# Mutating a minibinder against RecO

The target was the DNA repair protein RecO from Katanobacteria.

Target sequence: MLSNSLWDRIGGMGSFGVAGIIIKRKNFSESDRILTVMTRNLGKIKVIAKGVRKITSRRAPTIDLLCLSQLQIYEGKTFYTLSESVLINDFCLLKGSLKKIRLAFHVCELTDALLPEEQAHKEVYELLLKFMQGLCEKDISISDFEIKLLKLLGYWSKELEGKVNNRYYIEEIIGRKLRSLDSYR

Starting binder sequence: QDEDDEEIEELMEQIPEVIRKMKGKGDEEIREIEEFLREVKKRHKSRDDDDDDDEAYMLRLVLRLLLRRL

A model of the two together, with the target as the first chain:
Amino acid sequence: MLSNSLWDRIGGMGSFGVAGIIIKRKNFSESDRILTVMTRNLGKIKVIAKGVRKITSRRAPTIDLLCLSQLQIYEGKTFYTLSESVLINDFCLLKGSLKKIRLAFHVCELTDALLPEEQAHKEVYELLLKFMQGLCEKDISISDFEIKLLKLLGYWSKELEGKVNNRYYIEEIIGRKLRSLDSYR
Amino acid sequence: QDEDDEEIEELMEQIPEVIRKMKGKGDEEIREIEEFLREVKKRHKSRDDDDDDDEAYMLRLVLRLLLRRL
Repeated sequence: MLSNSLWDRIGGMGSFGVAGIIIKRKNFSESDRILTVMTRNLGKIKVIAKGVRKITSRRAPTIDLLCLSQLQIYEGKTFYTLSESVLINDFCLLKGSLKKIRLAFHVCELTDALLPEEQAHKEVYELLLKFMQGLCEKDISISDFEIKLLKLLGYWSKELEGKVNNRYYIEEIIGRKLRSLDSYR
Repeated sequence: QDEDDEEIEELMEQIPEVIRKMKGKGDEEIREIEEFLREVKKRHKSRDDDDDDDEAYMLRLVLRLLLRRL
């Protein structure tokens, strides 16, 4: 009770913590970035990291793409705003191989393209996390991730098994070409 | 122009020298990295996706792989 009450008073500024995987970054204004973060309980959210592009700013590895980080955020008008971040897992072992880097970017693009914003989908979060962790340990089939993601989001039926190219099917769903697939053959 | 853009430009300038130093080590991974860098450079010239930072980060990771081979 007391600790919950204290958290509520601190959260009176709308501040709270969330763990998430940074799956996309965009430059925003002169000195900021918008992060797309896949979270377990808030779904896919957008978070402004202010001042991170200033010439005097150090890079913050806690908000690099392909990282799992604990973020302290608060509600702004349009986006959450980042106040603090702590790295949980940088997935450094997958970042030692061009093939694994490409696969990691691919699954991040798929998750971003197929998942609506701010709709919690715990199974998609766990699928992404397990894929990233597994990619650090071994070679993994990208097709298995693609099919599982499509099943979780309701785009897969038994009629499709063995009959489609996953890449082209996904592009039809999202109505555009996937950028990461240009790097595959 | 932010700090990441400057880092990318500096790294891109180092690529020819790094490739020369890797001559004779001639493995498949270096060729794959070189091919990837050419594709990224080609897309960067033709992009109108001016605020996207994902490809810049991927490029930085791949350039660091190449530098580690020294």

Every structure and outcome here reflects how a predictive model saw the interface, and none was measured in a laboratory.

1. The binder mutations Y57R and L61K together were predicted to diminish binding greatly, so the starting design remained the baseline. In helix 3, Y57 had packed against target D64, L65 and F105 and hydrogen-bonded to K95 and the L65 backbone, while L61 lay against target K95 and I101. The variant could not be placed reliably. Putting positive charges on this partly hydrophobic patch, beside a lysine, was a plausible cause.

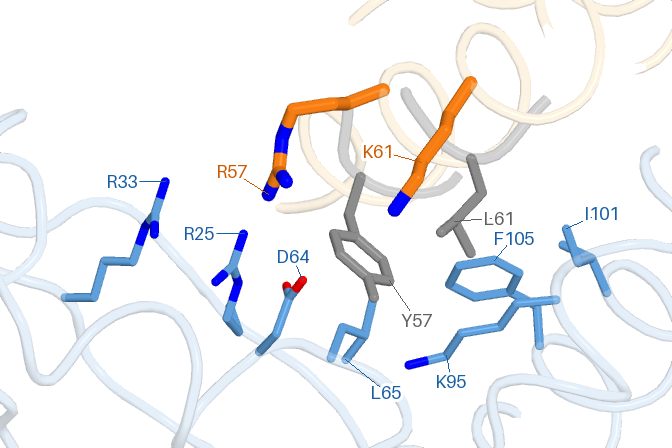
Y57R and L61K, with old side chains in gray, new ones in orange, and target residues including L65, K95, I101 and F105 in blue. These views use one predicted model apiece and draw its polar contacts as dashes; some don't hold up in repeat predictions, and the text doesn't count them.

2. The variant carrying D4W and Y57W was predicted to bind more weakly and was dropped. D4, in helix 1, had formed salt bridges with target R25, R33 and R59, which tryptophan cannot make. No dependable pose emerged to show how either bulky ring fitted.

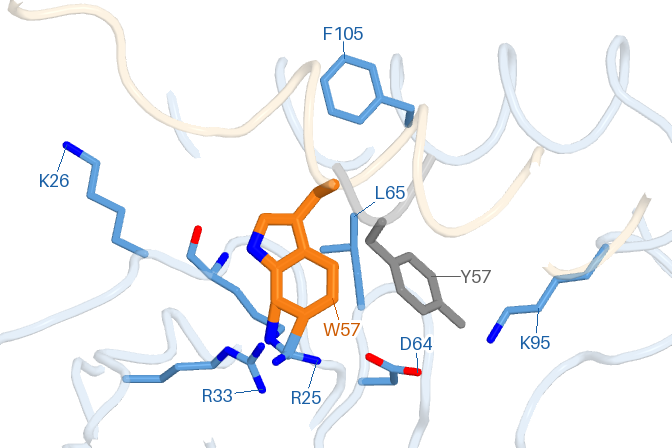
Y57W with target R25, D64, L65, K95 and F105.

3. R47N with D54L was computed to be highly unfavorable and was discarded. The binder's loop residue R47 had sat near the like charge of target R179. D54, in helix 3, had touched target K24 and L65 and hydrogen-bonded to the R25 backbone. Losing a polar side chain at 54 may have outweighed any relief of repulsion, but the pose was too uncertain to tell.

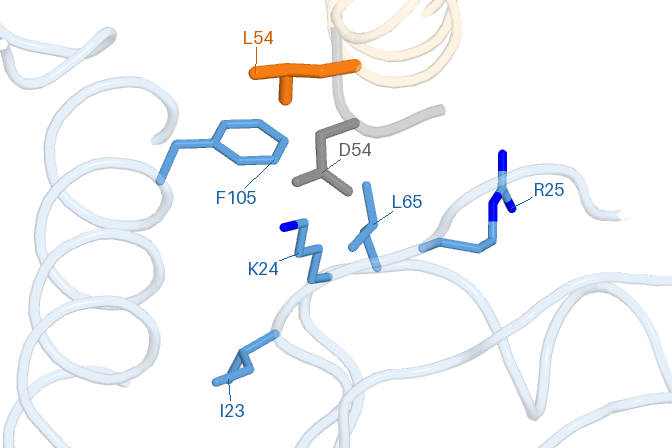
D54L with target K24, R25, L65 and F105.

4. D54N with Y57T left predicted binding essentially unchanged, and the baseline stood. N54 hydrogen-bonded to the backbone of target I23 instead of R25, T57 bonded to target R25, and both packed against target L65 and F105. These contacts may have compensated for the missing ring.

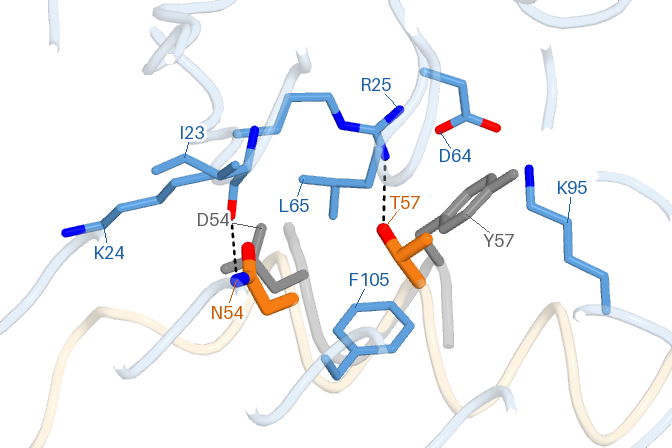
D54N and Y57T with target I23, R25, L65 and F105.

5. With Y57S alone, predicted binding was about the same, and the mutation was not kept. Serine hydrogen-bonded to target R25 and D64 and still touched L65, while binder L61 gained contact with target F105. In this background, new polar bonds and a neighbor's packing apparently could stand in for tyrosine.

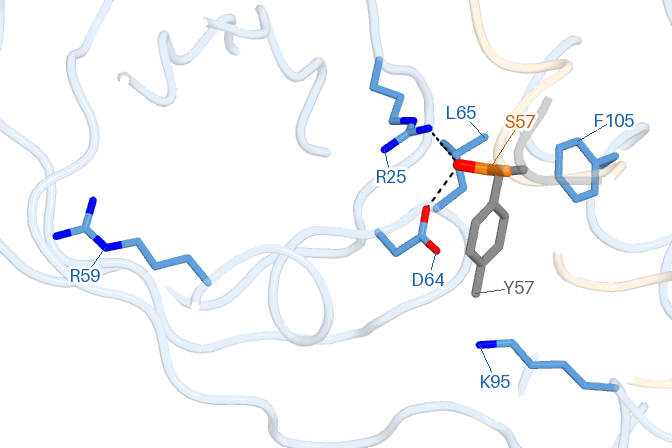
Y57S with target R25, D64, L65 and F105.

6. M58E and L65V, both in binder helix 3, were predicted to boost binding and entered the baseline. E58 rested against target F105 as methionine had, and the shorter V65 kept target G96 and L98 but left S97. The binder shifted, bringing its E29 onto target L98 and its R43 into a hydrogen bond with the target R179 backbone, while its D2 and D4 lost some arginine contacts. The gain may have come from this reseating, though neither mutation could be credited alone.

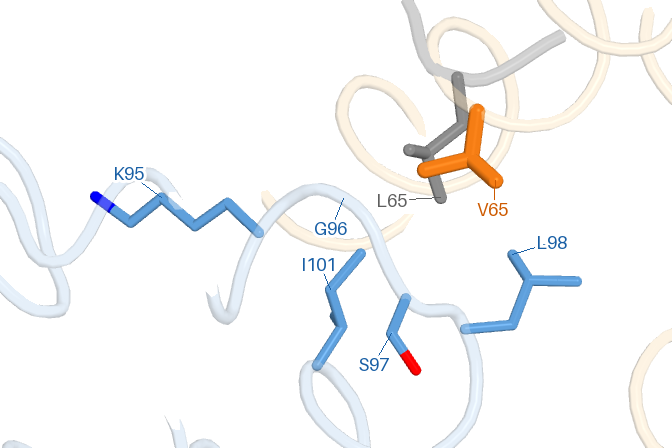
Binder L65V with target G96, S97 and L98.

7. F36W with D54T was predicted to stabilize the complex, and both were carried forward. In helix 2, F36 had only grazed target L181, whereas W36 packed against it and hydrogen-bonded to the target R179 backbone. T54 retained the aspartate's contacts, adding packing on target F105 and a main-chain hydrogen bond with target R25. Both new side chains combine nonpolar surface with a hydrogen-bonding group, which probably suited these mixed sites.

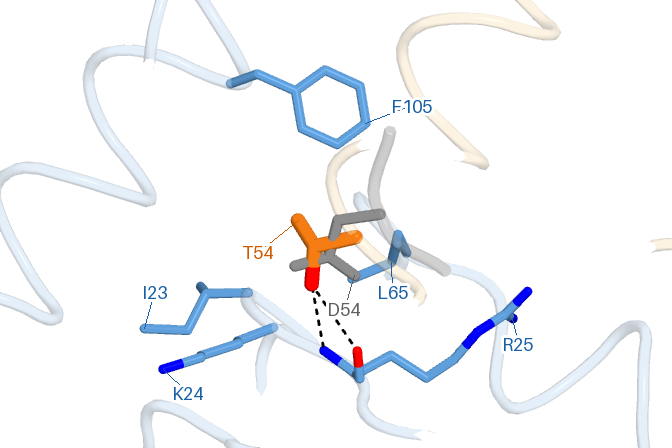
D54T with target K24, R25, L65 and F105.

8. D53Q with Y57W was computed to be roughly neutral and was not adopted. In helix 3, Q53 gave up salt bridges to target R25 and R33 but preserved the main-chain bond to R25. Y57 had by now packed on target R25, D64, L65 and F105 and hydrogen-bonded to D64. Tryptophan lost that bond and exchanged F105 for target R59. The charge at 53 seemed dispensable, at least alongside this larger ring.

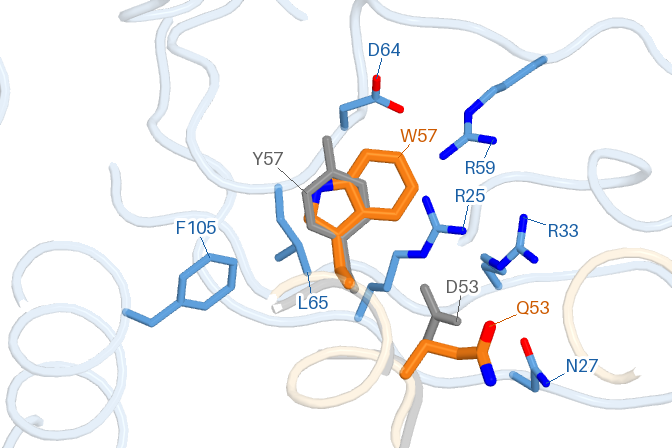
D53Q and Y57W with target R25, R33, R59, D64 and L65.

9. Predicted binding was reduced by D2T with Y57T, so the baseline held. Near the binder's N terminus, T2 lost the salt bridge to target R53. T57 touched only target L65, without the bond to R25 seen in variant 4. Either loss could have been responsible.

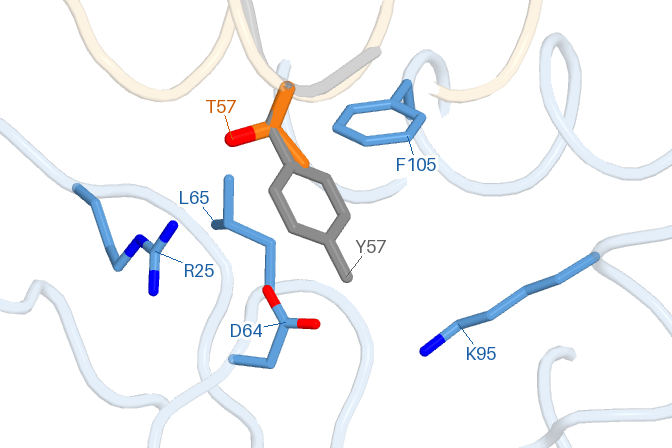
Y57T with target R25, D64, L65 and F105.

10. E29P and E32S, in helix 2, were predicted to destabilize the complex and were set aside. The glutamates had leaned on target L98 and Y184, respectively, while their replacements merely brushed the target's C-terminal end. Shorter reach, or proline's restriction of the helical backbone, may have been the cost.

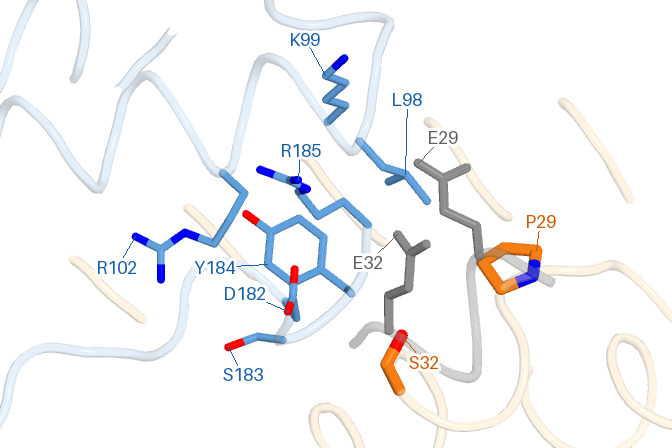
E29P and E32S with target L98, R102, Y184 and R185.

11. The Y57N variant was predicted to bind far more weakly and was rejected. Asparagine hydrogen-bonded to target R25 and touched L65, but lost D64 and F105. The binder moved, breaking the salt bridges from its D2 and D4 to target R53 and R33. Unlike serine in variant 5, asparagine made no bond to D64, and the reseated binder may also have depended more on the ring.

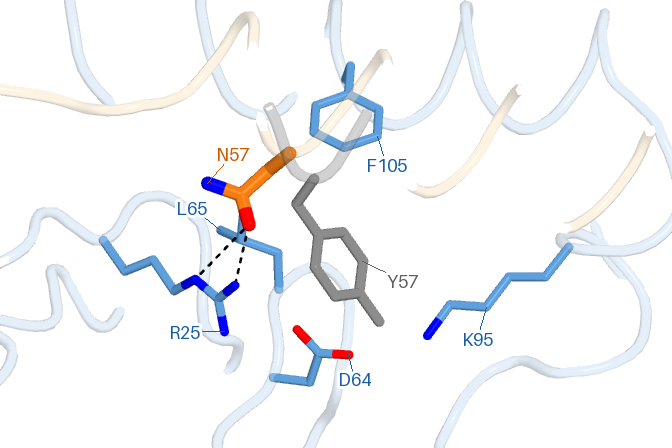
Y57N with target R25, D64, L65 and F105.

12. D51Q with Y57L was computed to be unfavorable, leaving the baseline in place. The binder's loop residue 51 lost its packing and main-chain bond with target N27. L57 kept target R25 and L65 but reached neither D64 nor F105. Hydrophobicity alone may not have replaced tyrosine, although the loop mutation could also explain the result.

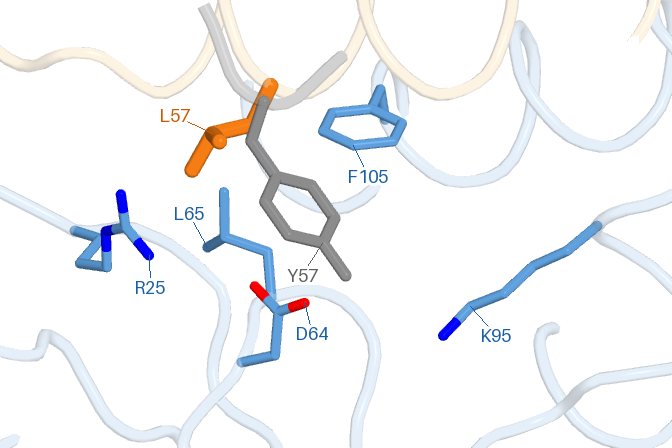
Y57L with target R25, D64, L65 and F105.

13. D4W alone left predicted binding about unchanged and was not retained. The salt bridge to target R33 disappeared, and tryptophan found no lasting partner. That bridge therefore seemed to contribute little.

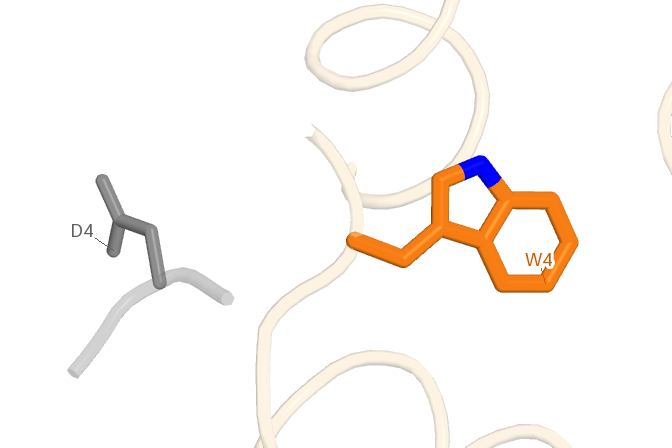
D4W, with the old binder laid onto the new pose and no target residue near enough to draw.

14. E58N was predicted to diminish binding, so glutamate stayed. Both side chains packed against target F105, and the contacts did not explain the difference. Negative charge may have helped at longer range against this basic target surface.

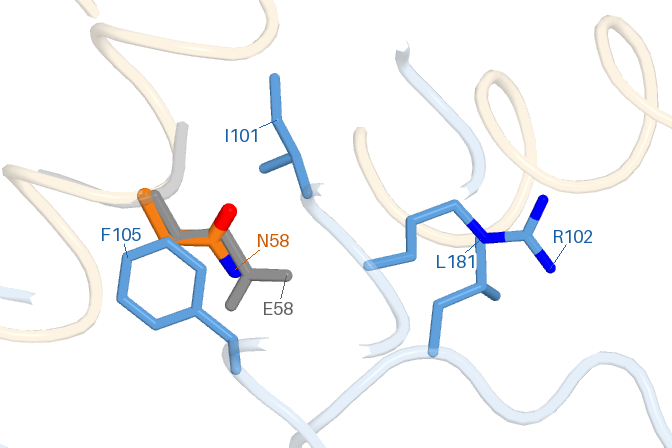
E58N with target I101, R102, F105 and L181.

15. Y57F with L61N was predicted to destabilize the complex severely and was discarded. F57 preserved most of the ring's packing but, lacking a hydroxyl, lost the hydrogen bond to target D64. L61 had covered target I101 and F105, whereas N61 touched only I101. A polar amide probably suited that hydrophobic patch poorly, much like lysine in variant 1, though position 61 was not isolated in either case.

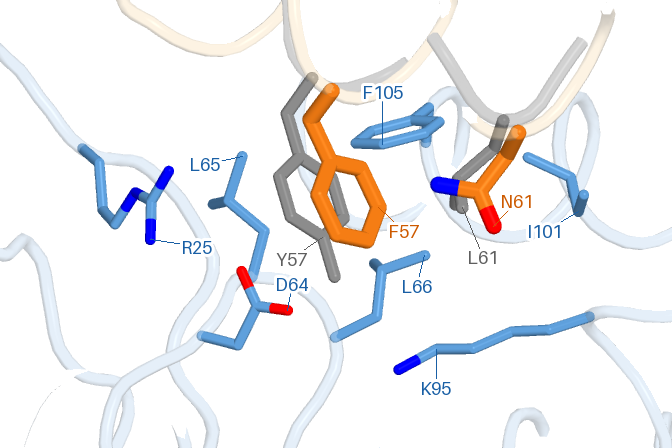
Y57F and L61N with target D64, L65, L66, I101 and F105.

16. Predicted binding was improved by D4A, which joined the baseline. Alanine gave up the salt bridge to target R33 and only skimmed N27. Binder E3 replaced D2 as the partner of target R53, and binder E29 and R43 hydrogen-bonded to the backbones of target K99 and R179. Since tryptophan had removed the same charge without benefit, alanine's small size or preference for helices may have mattered.

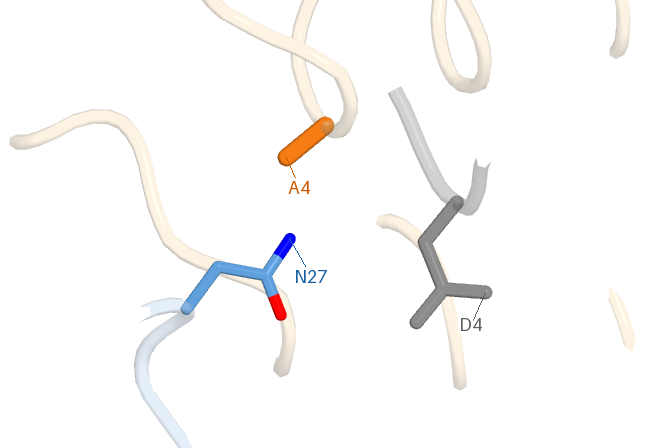
D4A with target N27, the old binder laid onto the new pose.

17. The variant with R43E and Y57R was predicted to bind more weakly and was not kept. In helix 2, R43 had packed against and hydrogen-bonded to target R179, while E43 made no persistent contact. R57 formed a salt bridge with target D64, but lost F105 and brought its positive charge close to target R25. Either mutation could have outweighed the new bridge.

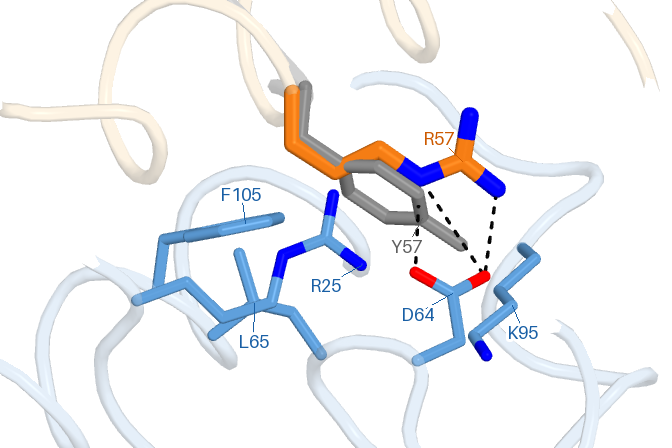
Y57R with target R25, D64, L65 and F105.

The best design was variant 16, which carried D4A, F36W, D54T, M58E and L65V. It was predicted to bind far more tightly than the starting design, through a confidently modelled interface.

Final binder sequence: QDEADEEIEELMEQIPEVIRKMKGKGDEEIREIEEWLREVKKRHKSRDDDDDDTEAYELRLVLRVLLRRL

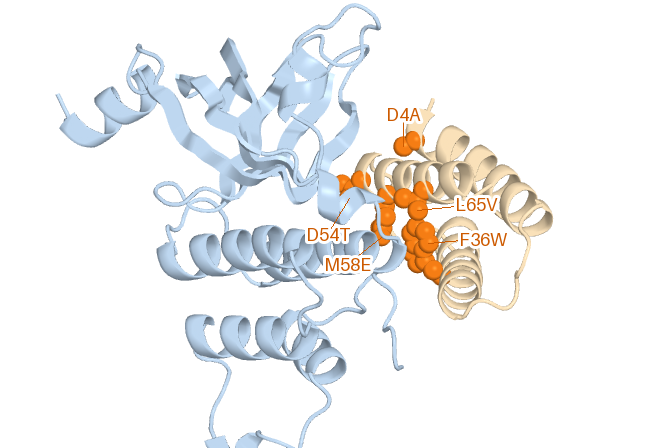
The whole final complex, with the target in pale blue, the binder in pale orange and side chains that differ from the start as orange spheres.

The predictions favored a binder whose helix 3 covered the target's hydrophobic L65, L98, I101 and F105. This meant nonpolar side chains at binder positions 61, 62 and 65, and main-chain hydrogen bonds from 53 and 54 to target R25, with threonine at 54 adding packing. Tyrosine at 57 supplied both a ring and a hydrogen bond to target D64. Serine was tolerated there early on, as were threonine and tryptophan in particular pairings, but no replacement improved predicted binding. At 58, glutamate was preferred to asparagine.

Around this core, the predictions favored long side chains in helix 2: E29 and E32 near target L98 and R102, W36 against target L181, and R43 at target R179. Much of that evidence came from paired mutations. Alanine was preferred at binder position 4, even at the price of a salt bridge. The changes to avoid were those that accompanied weaker predicted binding, chiefly polar or charged residues at 61, asparagine or arginine at 57, leucine at 54, and shortening or reversing the charge of the contacting side chains in helix 2.